User: The target is the bacterial ribonuclease VapC: MKYLVDTNIWLELLLEQDRAEAVRSFLGRCAGPDLALTEFSLYSIGLVITRLGQKALFASFVEDLFIMAGVRRIILEAEHLIRIPDTMSRFQLDFDDAYQYVAAETHDLVLVSFDADFDRTARGRMTPEQALEHLAGG

The starting binder is a nanobody: QVQLQESGGGLVQAGGSLRLSCAGSGRTSSISNMAWFRQAPGKEREFVSSISLLIYMMVYRDSVKGRFTIARDNAANAVYLQMNSLKPEDTAVYYCAASERGTRKMYWGQGTQVTVSS

Predicted structure:
Amino acid sequence: MKYLVDTNIWLELLLEQDRAEAVRSFLGRCAGPDLALTEFSLYSIGLVITRLGQKALFASFVEDLFIMAGVRRIILEAEHLIRIPDTMSRFQLDFDDAYQYVAAETHDLVLVSFDADFDRTARGRMTPEQALEHLAGG
Amino acid sequence: QVQLQESGGGLVQAGGSLRLSCAGSGRTSSISNMAWFRQAPGKEREFVSSISLLIYMMVYRDSVKGRFTIARDNAANAVYLQMNSLKPEDTAVYYCAASERGTRKMYWGQGTQVTVSS
């Protein structure tokens, strides 16, 4: 695993938002086993997509991502979950962002996210464009 | 409802290259995944490679990783399989397949023969 891909990246792609092409370019250069997604992100994506009436899209997303591509799913254990409140305070993050940060730290992953709040953290983040340049540069 | 047409097969020497194409027509807007399978004489049909049209990620059978590349044509409902460093064991009929979003119904092409001589 190399990259933890944040919720907003997947939603940008699935909802065909303005930056979807940058996401496609990054993902097209990745092997599935090098990518990770948290259970938190998966449930958040499921809530958004199904609330928009797109159940078939969610089912296809799960099949393509996990069954076909072999993207890794991350569940934080209790001993790591307890670090979330301190992470929220240390970096001024909300719960959602702090969960993702702890997951990236625990597994030594590069966080790929559109959320600039991660720029104030010790690990930072890459945009999809930056991650794509990182893959091209080796 | 979806028709798939393969092309690009043929005879090639070991170490050579071929590019297979698969063009889709009909009601293709619901297709979420396109793939290549192959079947050698006396063997079961086996997965070779796929590409998700939803998340744009690619999957390869281990024996072809680094030699074969699947790609899509952004302007068409088409996919390609670039096959490099071909080996006699790659000899097979290659089939294009597509799966429908939601229903997961599979559509198959008629196949194209690839023969790799030593």
């Amino acid at each position: 695993m190399k990259y933890l891909v944040d919720t907003n990246i997947w939603l940008e792609l699935l909802l065909e938002q303005d930056r979807a092409e940058a996401v496609r370019s990054f993902l097209g250069r990745c092997a599935g086993p090098d990518l990770a997604l948290t259970e938190f992100s998966l449930y958040s994506i499921g809530l958004v997509i199904t609330r928009l009436g797109q159940k078939a899209l969610f089912a296809s997303f799960v099949e393509d991502l996990f069954i076909m591509a072999g993207v890794r799913r991350i569940i934080l254990e209790a001993e790591h979950l307890i670090r979330i409140p301190d992470t929220m305070s240390r970096f001024q993050l909300d719960f959602d962002d702090a969960y993702q940060y702890v997951a990236a730290e625990t597994h030594d992953l590069v966080l790929v996210s559109f959320d600039a709040d991660f720029d104030r953290t010790a690990r930072g983040r890459m945009t999809p464009e930056q991650a794509l340049e990182h893959l091209a540069g080796g | 409802q979806v028709q798939l047409q393969e092309s690009g097969g043929g005879l090639v020497q070991a170490g050579g290259s071929l590019r297979l194409s698969c063009a889709g027509s009909g009601r293709t807007s619901s297709i979420s995944n396109m793939a290549w399978f192959r079947q050698a004489p006396g063997k079961e049909r086996e997965f070779v490679s796929s590409i998700s049209l939803l998340i744009y990620m690619m999957v390869y059978r281990d024996s072809v990783k680094g030699r074969f590349t699947i790609a899509r044509d952004n302007a068409a409902n088409a996919v390609y399989l670039q096959m490099n460093s071909l080996k006699p064991e790659d000899t097979a009929v290659y089939y294009c397949a597509a799966s429908e979003r939601g229903t997961r119904k599979m559509y198959w092409g008629q196949g194209t023969q690839v023969t790799v001589s030593s």

What is the site like?

Reply: It is mostly helical. The target offers hydrophobic side chains such as Leu13, Leu27, Leu57, Phe61 and Leu65, along with the acidic Glu63 and Asp64. The nanobody meets it mainly through CDR2, with help from CDR3. Numbering runs sequentially along each chain, without an antibody scheme. All structures and binding outcomes here come from computational prediction, not from measurement.

User: The first step puts asparagine in place of the binder's Ser50 and phenylalanine in place of Leu54. What happens?

Reply: A large predicted loss. In CDR2, Ser50 only grazes the target's Met68, while Leu54 rests against the target's Leu14, Leu57, Ser60 and Phe61. The variant has no reliable pose. A ring may be too bulky at 54, but either mutation could be responsible.

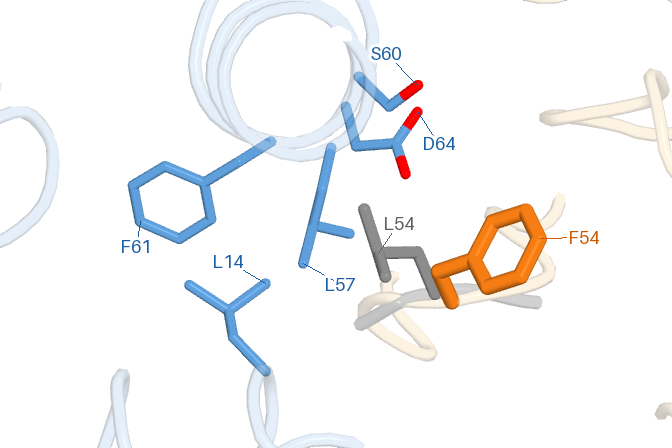
Phenylalanine in place of Leu54 near target Leu14, Leu57 and Phe61, with the old side chain gray, the new one orange and target residues blue. These views use one predicted model apiece and draw its polar contacts as dashes; the text counts only contacts that most of the models share.

User: What about glycine in place of Ser52 and asparagine in place of Arg101?

Reply: That ranks far worse, and the model cannot place the binder with confidence. Ser52 hydrogen-bonds to the target's Asp64 through a hydroxyl that glycine lacks. Arg101, in CDR3, leans on the target's Ala56, so both loops are disturbed at once.

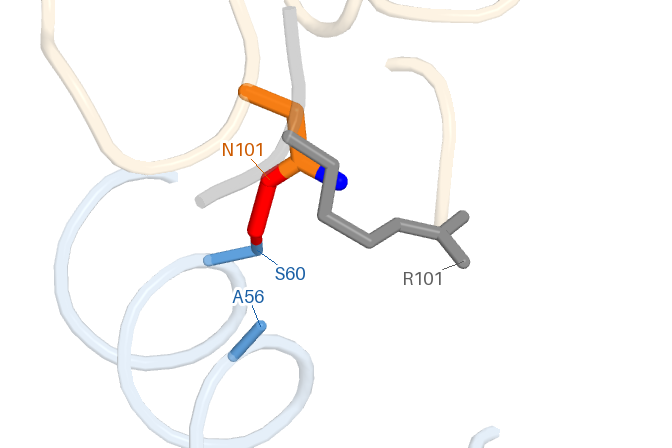
Asparagine in place of Arg101, with target Ala56 and Ser60.

User: And arginine in place of Ser32, with glycine in place of Val59?

Reply: This is predicted to destabilize the complex. In CDR1, Arg32 forms salt bridges with the target's Glu63 and Asp64, where serine hardly made contact, but the binder's Arg104 loses its bridge to Glu63. Gly59 also gives up valine's packing on the target's Ala69. The new charge pairs may partly just replace an old one.

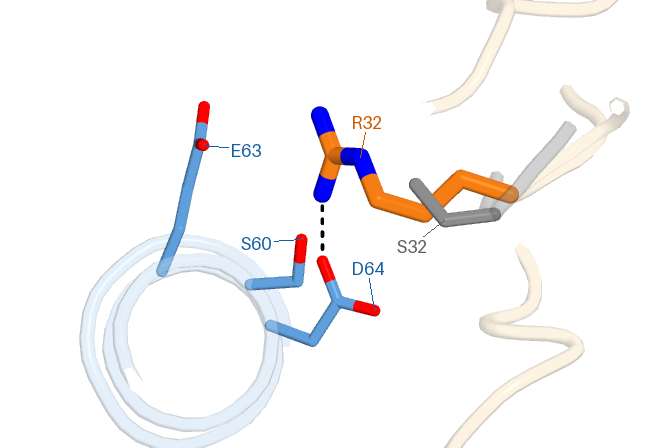
Arginine in place of Ser32, with target Ser60, Glu63 and Asp64.

User: How does lysine in place of Leu54 fare, alongside phenylalanine in place of Tyr56?

Reply: It ranks far worse, with no dependable pose. Lysine brings a charge to a largely hydrophobic patch, which is probably costly. Phenylalanine removes the hydroxyl from a tyrosine that lies against the target's Arg24, and that may matter too.

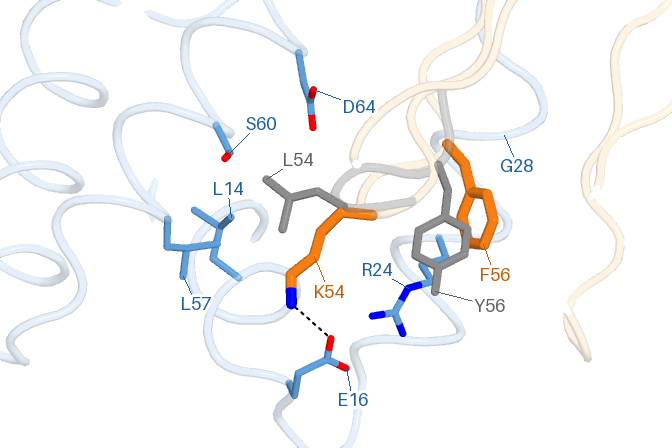
Lysine in place of Leu54 and phenylalanine in place of Tyr56, with target Leu14, Arg24 and Leu57.

User: Next is isoleucine in place of Leu54 and arginine in place of Ser99.

Reply: A large predicted gain, and this design becomes the incumbent. Ser99, in CDR3, had no steady contact, whereas Arg99 packs against the target's Glu63 and forms a salt bridge with it. Ile54 keeps the target's Leu57, Ser60 and Phe61 but leaves Leu14, and the binder's Tyr56 now reaches the target's Leu13. Charge pairing and a better fit could both contribute.

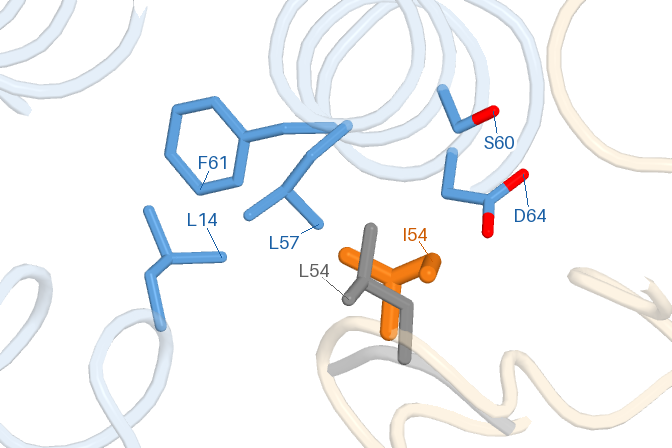
Isoleucine in place of Leu54, with target Leu14, Leu57, Ser60 and Phe61.

User: On that incumbent, what do aspartate in place of Ser52 and arginine in place of Tyr56 do?

Reply: They are predicted to destabilize the complex greatly, and no trustworthy pose emerges. Aspartate would face the target's Asp64, and arginine would replace a ring lying against the target's Leu13 and Arg24. Like charges could repel at both spots.

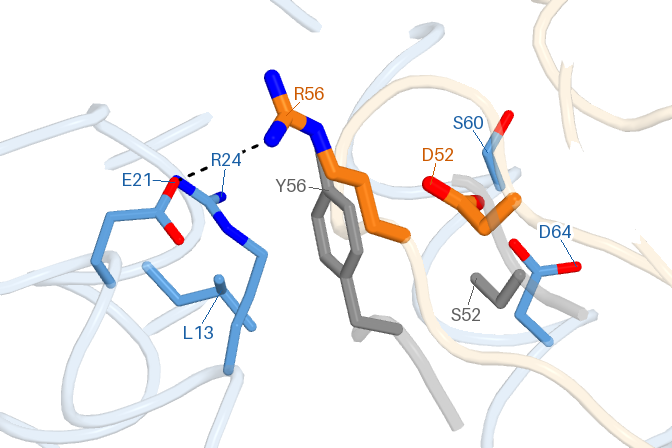
Arginine in place of Tyr56 and aspartate in place of Ser52, with target Leu13, Arg24 and Asp64.

User: What of tyrosine in place of Ile54 and methionine in place of Tyr56?

Reply: The pair ranks far worse and leaves the binding mode uncertain. As with phenylalanine earlier, a ring at 54 may crowd the target's Leu57 and Phe61. Methionine also lacks the flat face that Tyr56 offers, so the cause stays ambiguous.

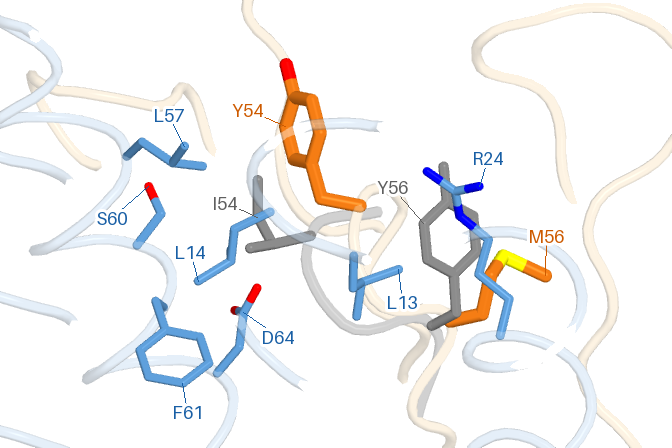
Tyrosine in place of Ile54 and methionine in place of Tyr56, with target Leu13, Arg24, Leu57 and Phe61.

User: And phenylalanine in place of Leu53, with glutamate in place of Arg101?

Reply: This is predicted to stabilize the complex, and both mutations join the incumbent. Glu101 keeps arginine's packing on the target's Ala56 and Leu57 and adds a hydrogen bond to the Leu57 backbone. Neither residue at 53 touches the target steadily, so any effect there is presumably indirect.

Elsewhere, the binder's Asn33 and Arg99 gain a hydrogen bond and a salt bridge, respectively, to the target's Asp64, and framework Phe47 meets the target's Met68. The binder's Met57 slips away from the target's Ala69 and Val71. The interface seems to resettle, and neither mutation can take sole credit.

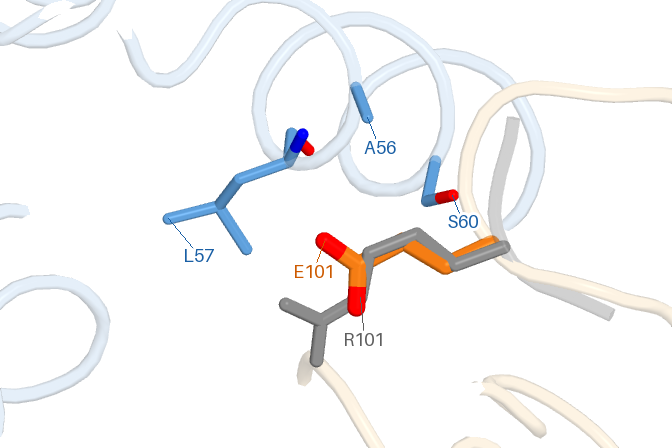
Glutamate in place of Arg101, with target Ala56, Leu57 and Ser60.

User: What follows from isoleucine in place of the binder's Met57 and glycine in place of Arg104?

Reply: A predicted loss. Met57 reaches the target's Leu27, Cys30, Ala31 and Leu35, while the shorter, branched isoleucine packs only on Ala69. Gly104 drops the salt bridge to the target's Glu63, and the binder's Ile55 loses the target's Leu13.

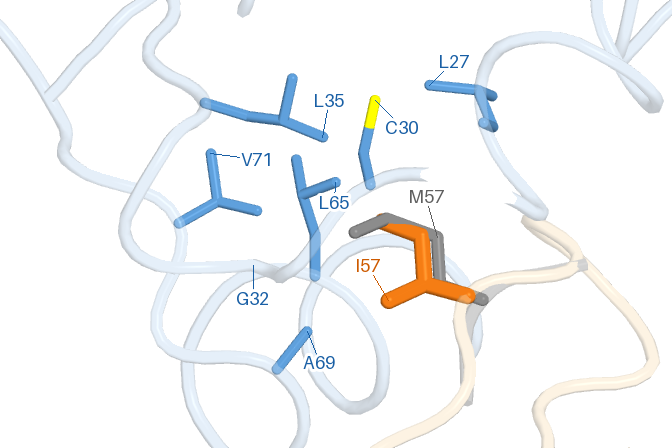
Isoleucine in place of Met57, with target Leu27, Cys30, Leu35 and Ala69.

User: Suppose glycine in place of Arg104 comes with threonine in place of Met58 instead?

Reply: That also ranks worse. Thr58 lacks methionine's contact with the target's Gly28, the Glu63 bridge goes again, and the binder's Arg99 loses its bridge to Asp64. The shared mutation suggests that Arg104 matters, though it is never changed alone.

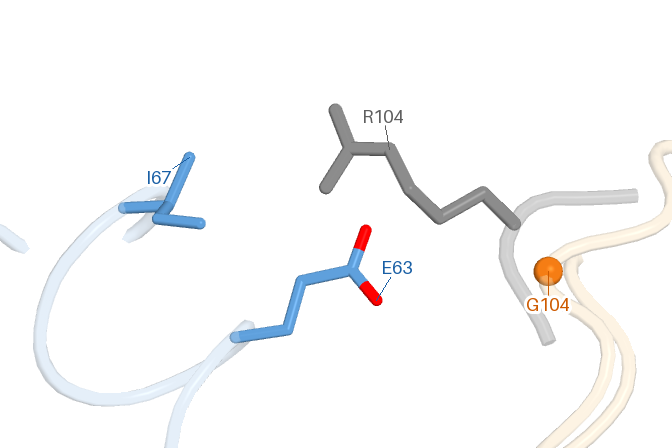
Glycine in place of Arg104, with target Glu63 and Ile67.

User: How about glutamine in place of Tyr56 and leucine in place of Arg104?

Reply: The predicted loss is large. Gln56 still touches the target's Arg24 but no longer Leu13, and Leu104 cannot pair with Glu63. The binder's Asn33 also loses its hydrogen bond to Asp64. Tyrosine's ring may be well shaped to span Leu13 and Arg24.

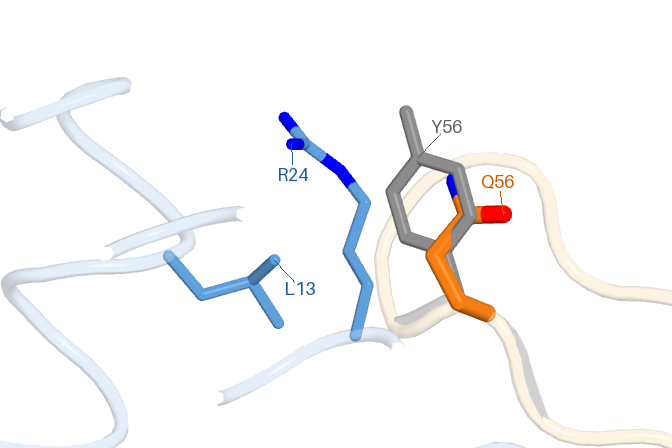
Glutamine in place of Tyr56, with target Leu13 and Arg24.

User: Then leucine in place of Ile54 and isoleucine in place of Val59?

Reply: These rank far worse, despite being conservative. Ile59 adds the target's Met68 to its Ala69 contact, but Leu54 misses the target's Phe61. The binder's Asn33, Phe47 and Tyr56 lose Asp64, Met68 and Leu13, respectively. Small changes of shape apparently shift the whole fit, although which one does so is unresolved.

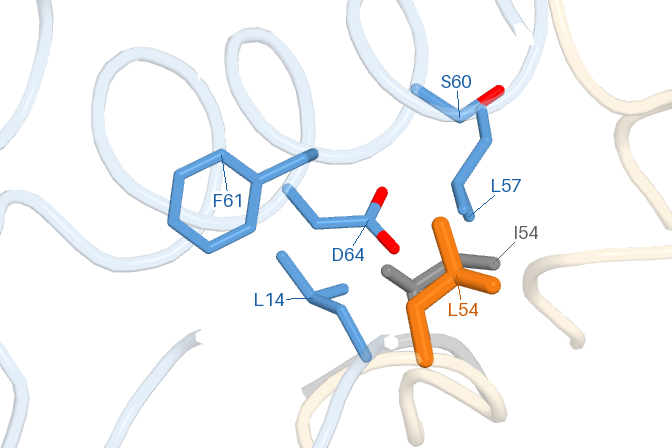
Leucine in place of Ile54, with target Leu57, Ser60 and Phe61.

User: What comes of aspartate in place of Ser50 and lysine in place of Gly102?

Reply: They are predicted to destabilize the complex. The backbone of Gly102 hydrogen-bonds to the target's Ser60, while Lys102 merely brushes Ala56. Asp50 packs on the target's Met68, but the binder's Asn33 and Arg99 both let go of Asp64. Glycine may allow a close approach that lysine prevents, and a new acid may be unwelcome on this acidic surface.

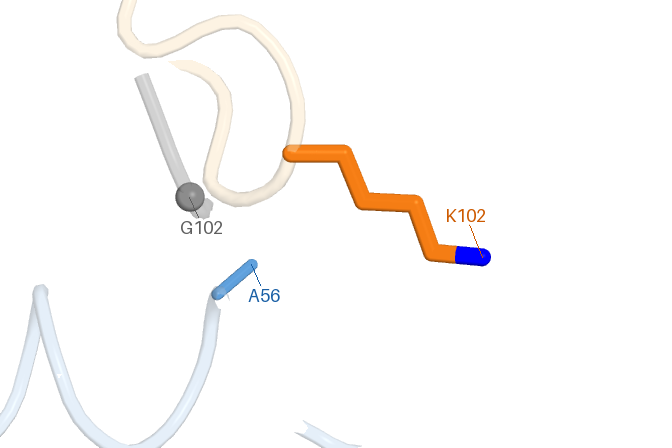
Lysine in place of Gly102 near target Ala56, with the old binder laid onto the new pose.

User: And glutamine in place of Ser52, with leucine in place of the binder's Met57?

Reply: A large predicted loss, with no convincing pose. Glutamine can hydrogen-bond, but may be too long for serine's spot against the target's Asp64. Leucine stays hydrophobic yet may lack methionine's reach toward the target's Leu27 and Leu35.

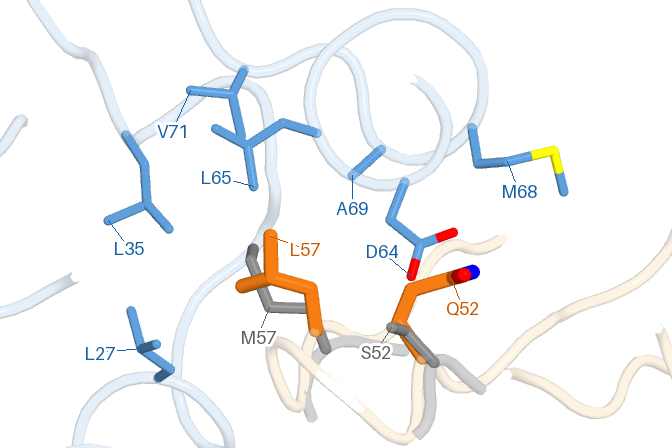
Leucine in place of Met57 and glutamine in place of Ser52, with target Leu27, Leu35 and Asp64.

User: What about arginine in place of Met57 and lysine in place of Met58?

Reply: The variant ranks far worse and cannot be placed reliably. These binder methionines cover an uncharged patch made of the target's Leu27, Gly28, Cys30, Ala31 and Leu35. Burying positive charges there is likely to be expensive.

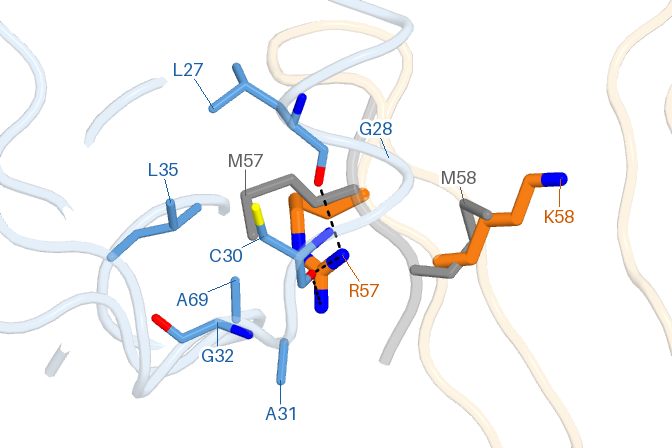
Arginine in place of Met57 and lysine in place of Met58, with target Leu27, Gly28, Cys30 and Leu35.

User: How do tyrosine in place of Ser50 and serine in place of Ile55 fare?

Reply: They bring a predicted loss. Both new residues hydrogen-bond to the target's Asp64, and Tyr50 packs on Met68. However, Ile55's packing on the target's Leu13, Phe61 and Leu65 disappears, and the binder's Ile54 loses Phe61 too. The added polar contacts apparently do not repay the lost hydrophobic ones.

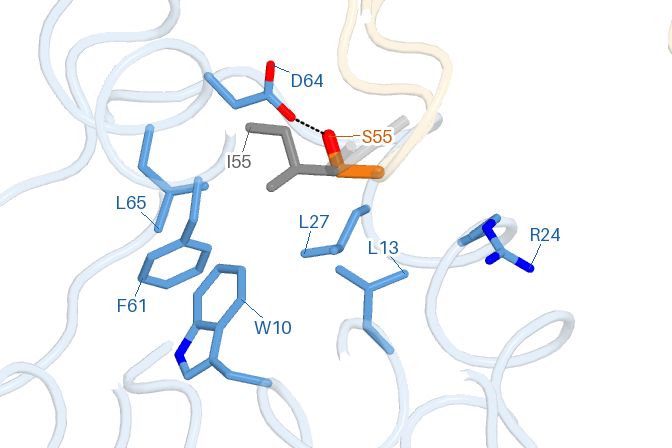
Serine in place of Ile55, with target Leu13, Phe61, Asp64 and Leu65.

User: And asparagine in place of Ile55, with asparagine in place of Arg104?

Reply: This is predicted to destabilize the complex severely, leaving no credible pose. Asn55 puts a polar amide where isoleucine meets the target's hydrophobic side chains, and Asn104 has no charge to offer Glu63. Both changes plausibly contribute.

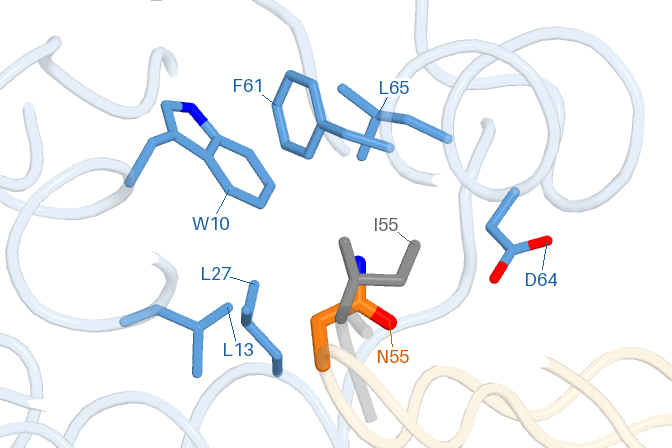
Asparagine in place of Ile55 near target Leu13, Phe61 and Leu65, with the variant laid onto the earlier design's pose.

User: Which design is best overall?

Reply: The incumbent carrying Phe53, Ile54, Arg99 and Glu101, which ranks far better than the start and has a confidently predicted interface: QVQLQESGGGLVQAGGSLRLSCAGSGRTSSISNMAWFRQAPGKEREFVSSISFIIYMMVYRDSVKGRFTIARDNAANAVYLQMNSLKPEDTAVYYCAAREEGTRKMYWGQGTQVTVSS

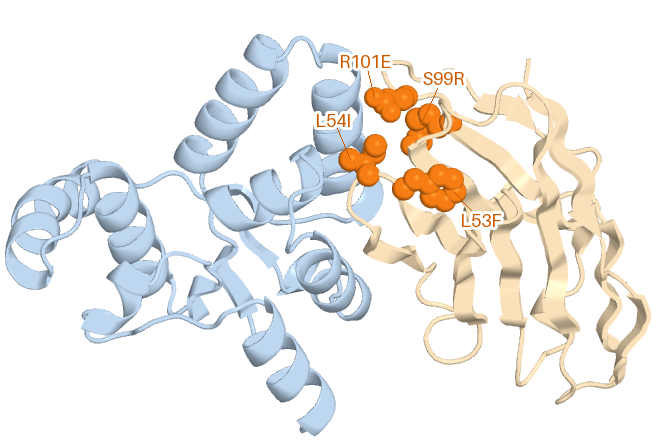
The final complex, with the target pale blue, the binder pale orange and the side chains that differ from the start as orange spheres.

User: So what does this target want from a binder?

Reply: The predictions favor a hydrophobic CDR2 backed by well-placed polar partners, though paired mutations make each position's role an inference. Binder Ile54 and Ile55 supply branched side chains around the target's Phe61, Tyr56 spans Leu13 and Arg24, Met57 and Met58 cover the patch around Leu27 and Gly28, and Val59 meets Ala69.

For the target's acidic Glu63 and Asp64, they favor arginines at binder positions 99 and 104, a small hydroxyl at 52 and Asn33's amide. Binder Glu101 and Gly102 add hydrogen bonds to the target's Leu57 backbone and Ser60.

They disfavor rings at 54, charges on the hydrophobic patches, polar residues at 55, replacing Ser52, Tyr56 or Arg104, and trading established packing for extra polar contacts.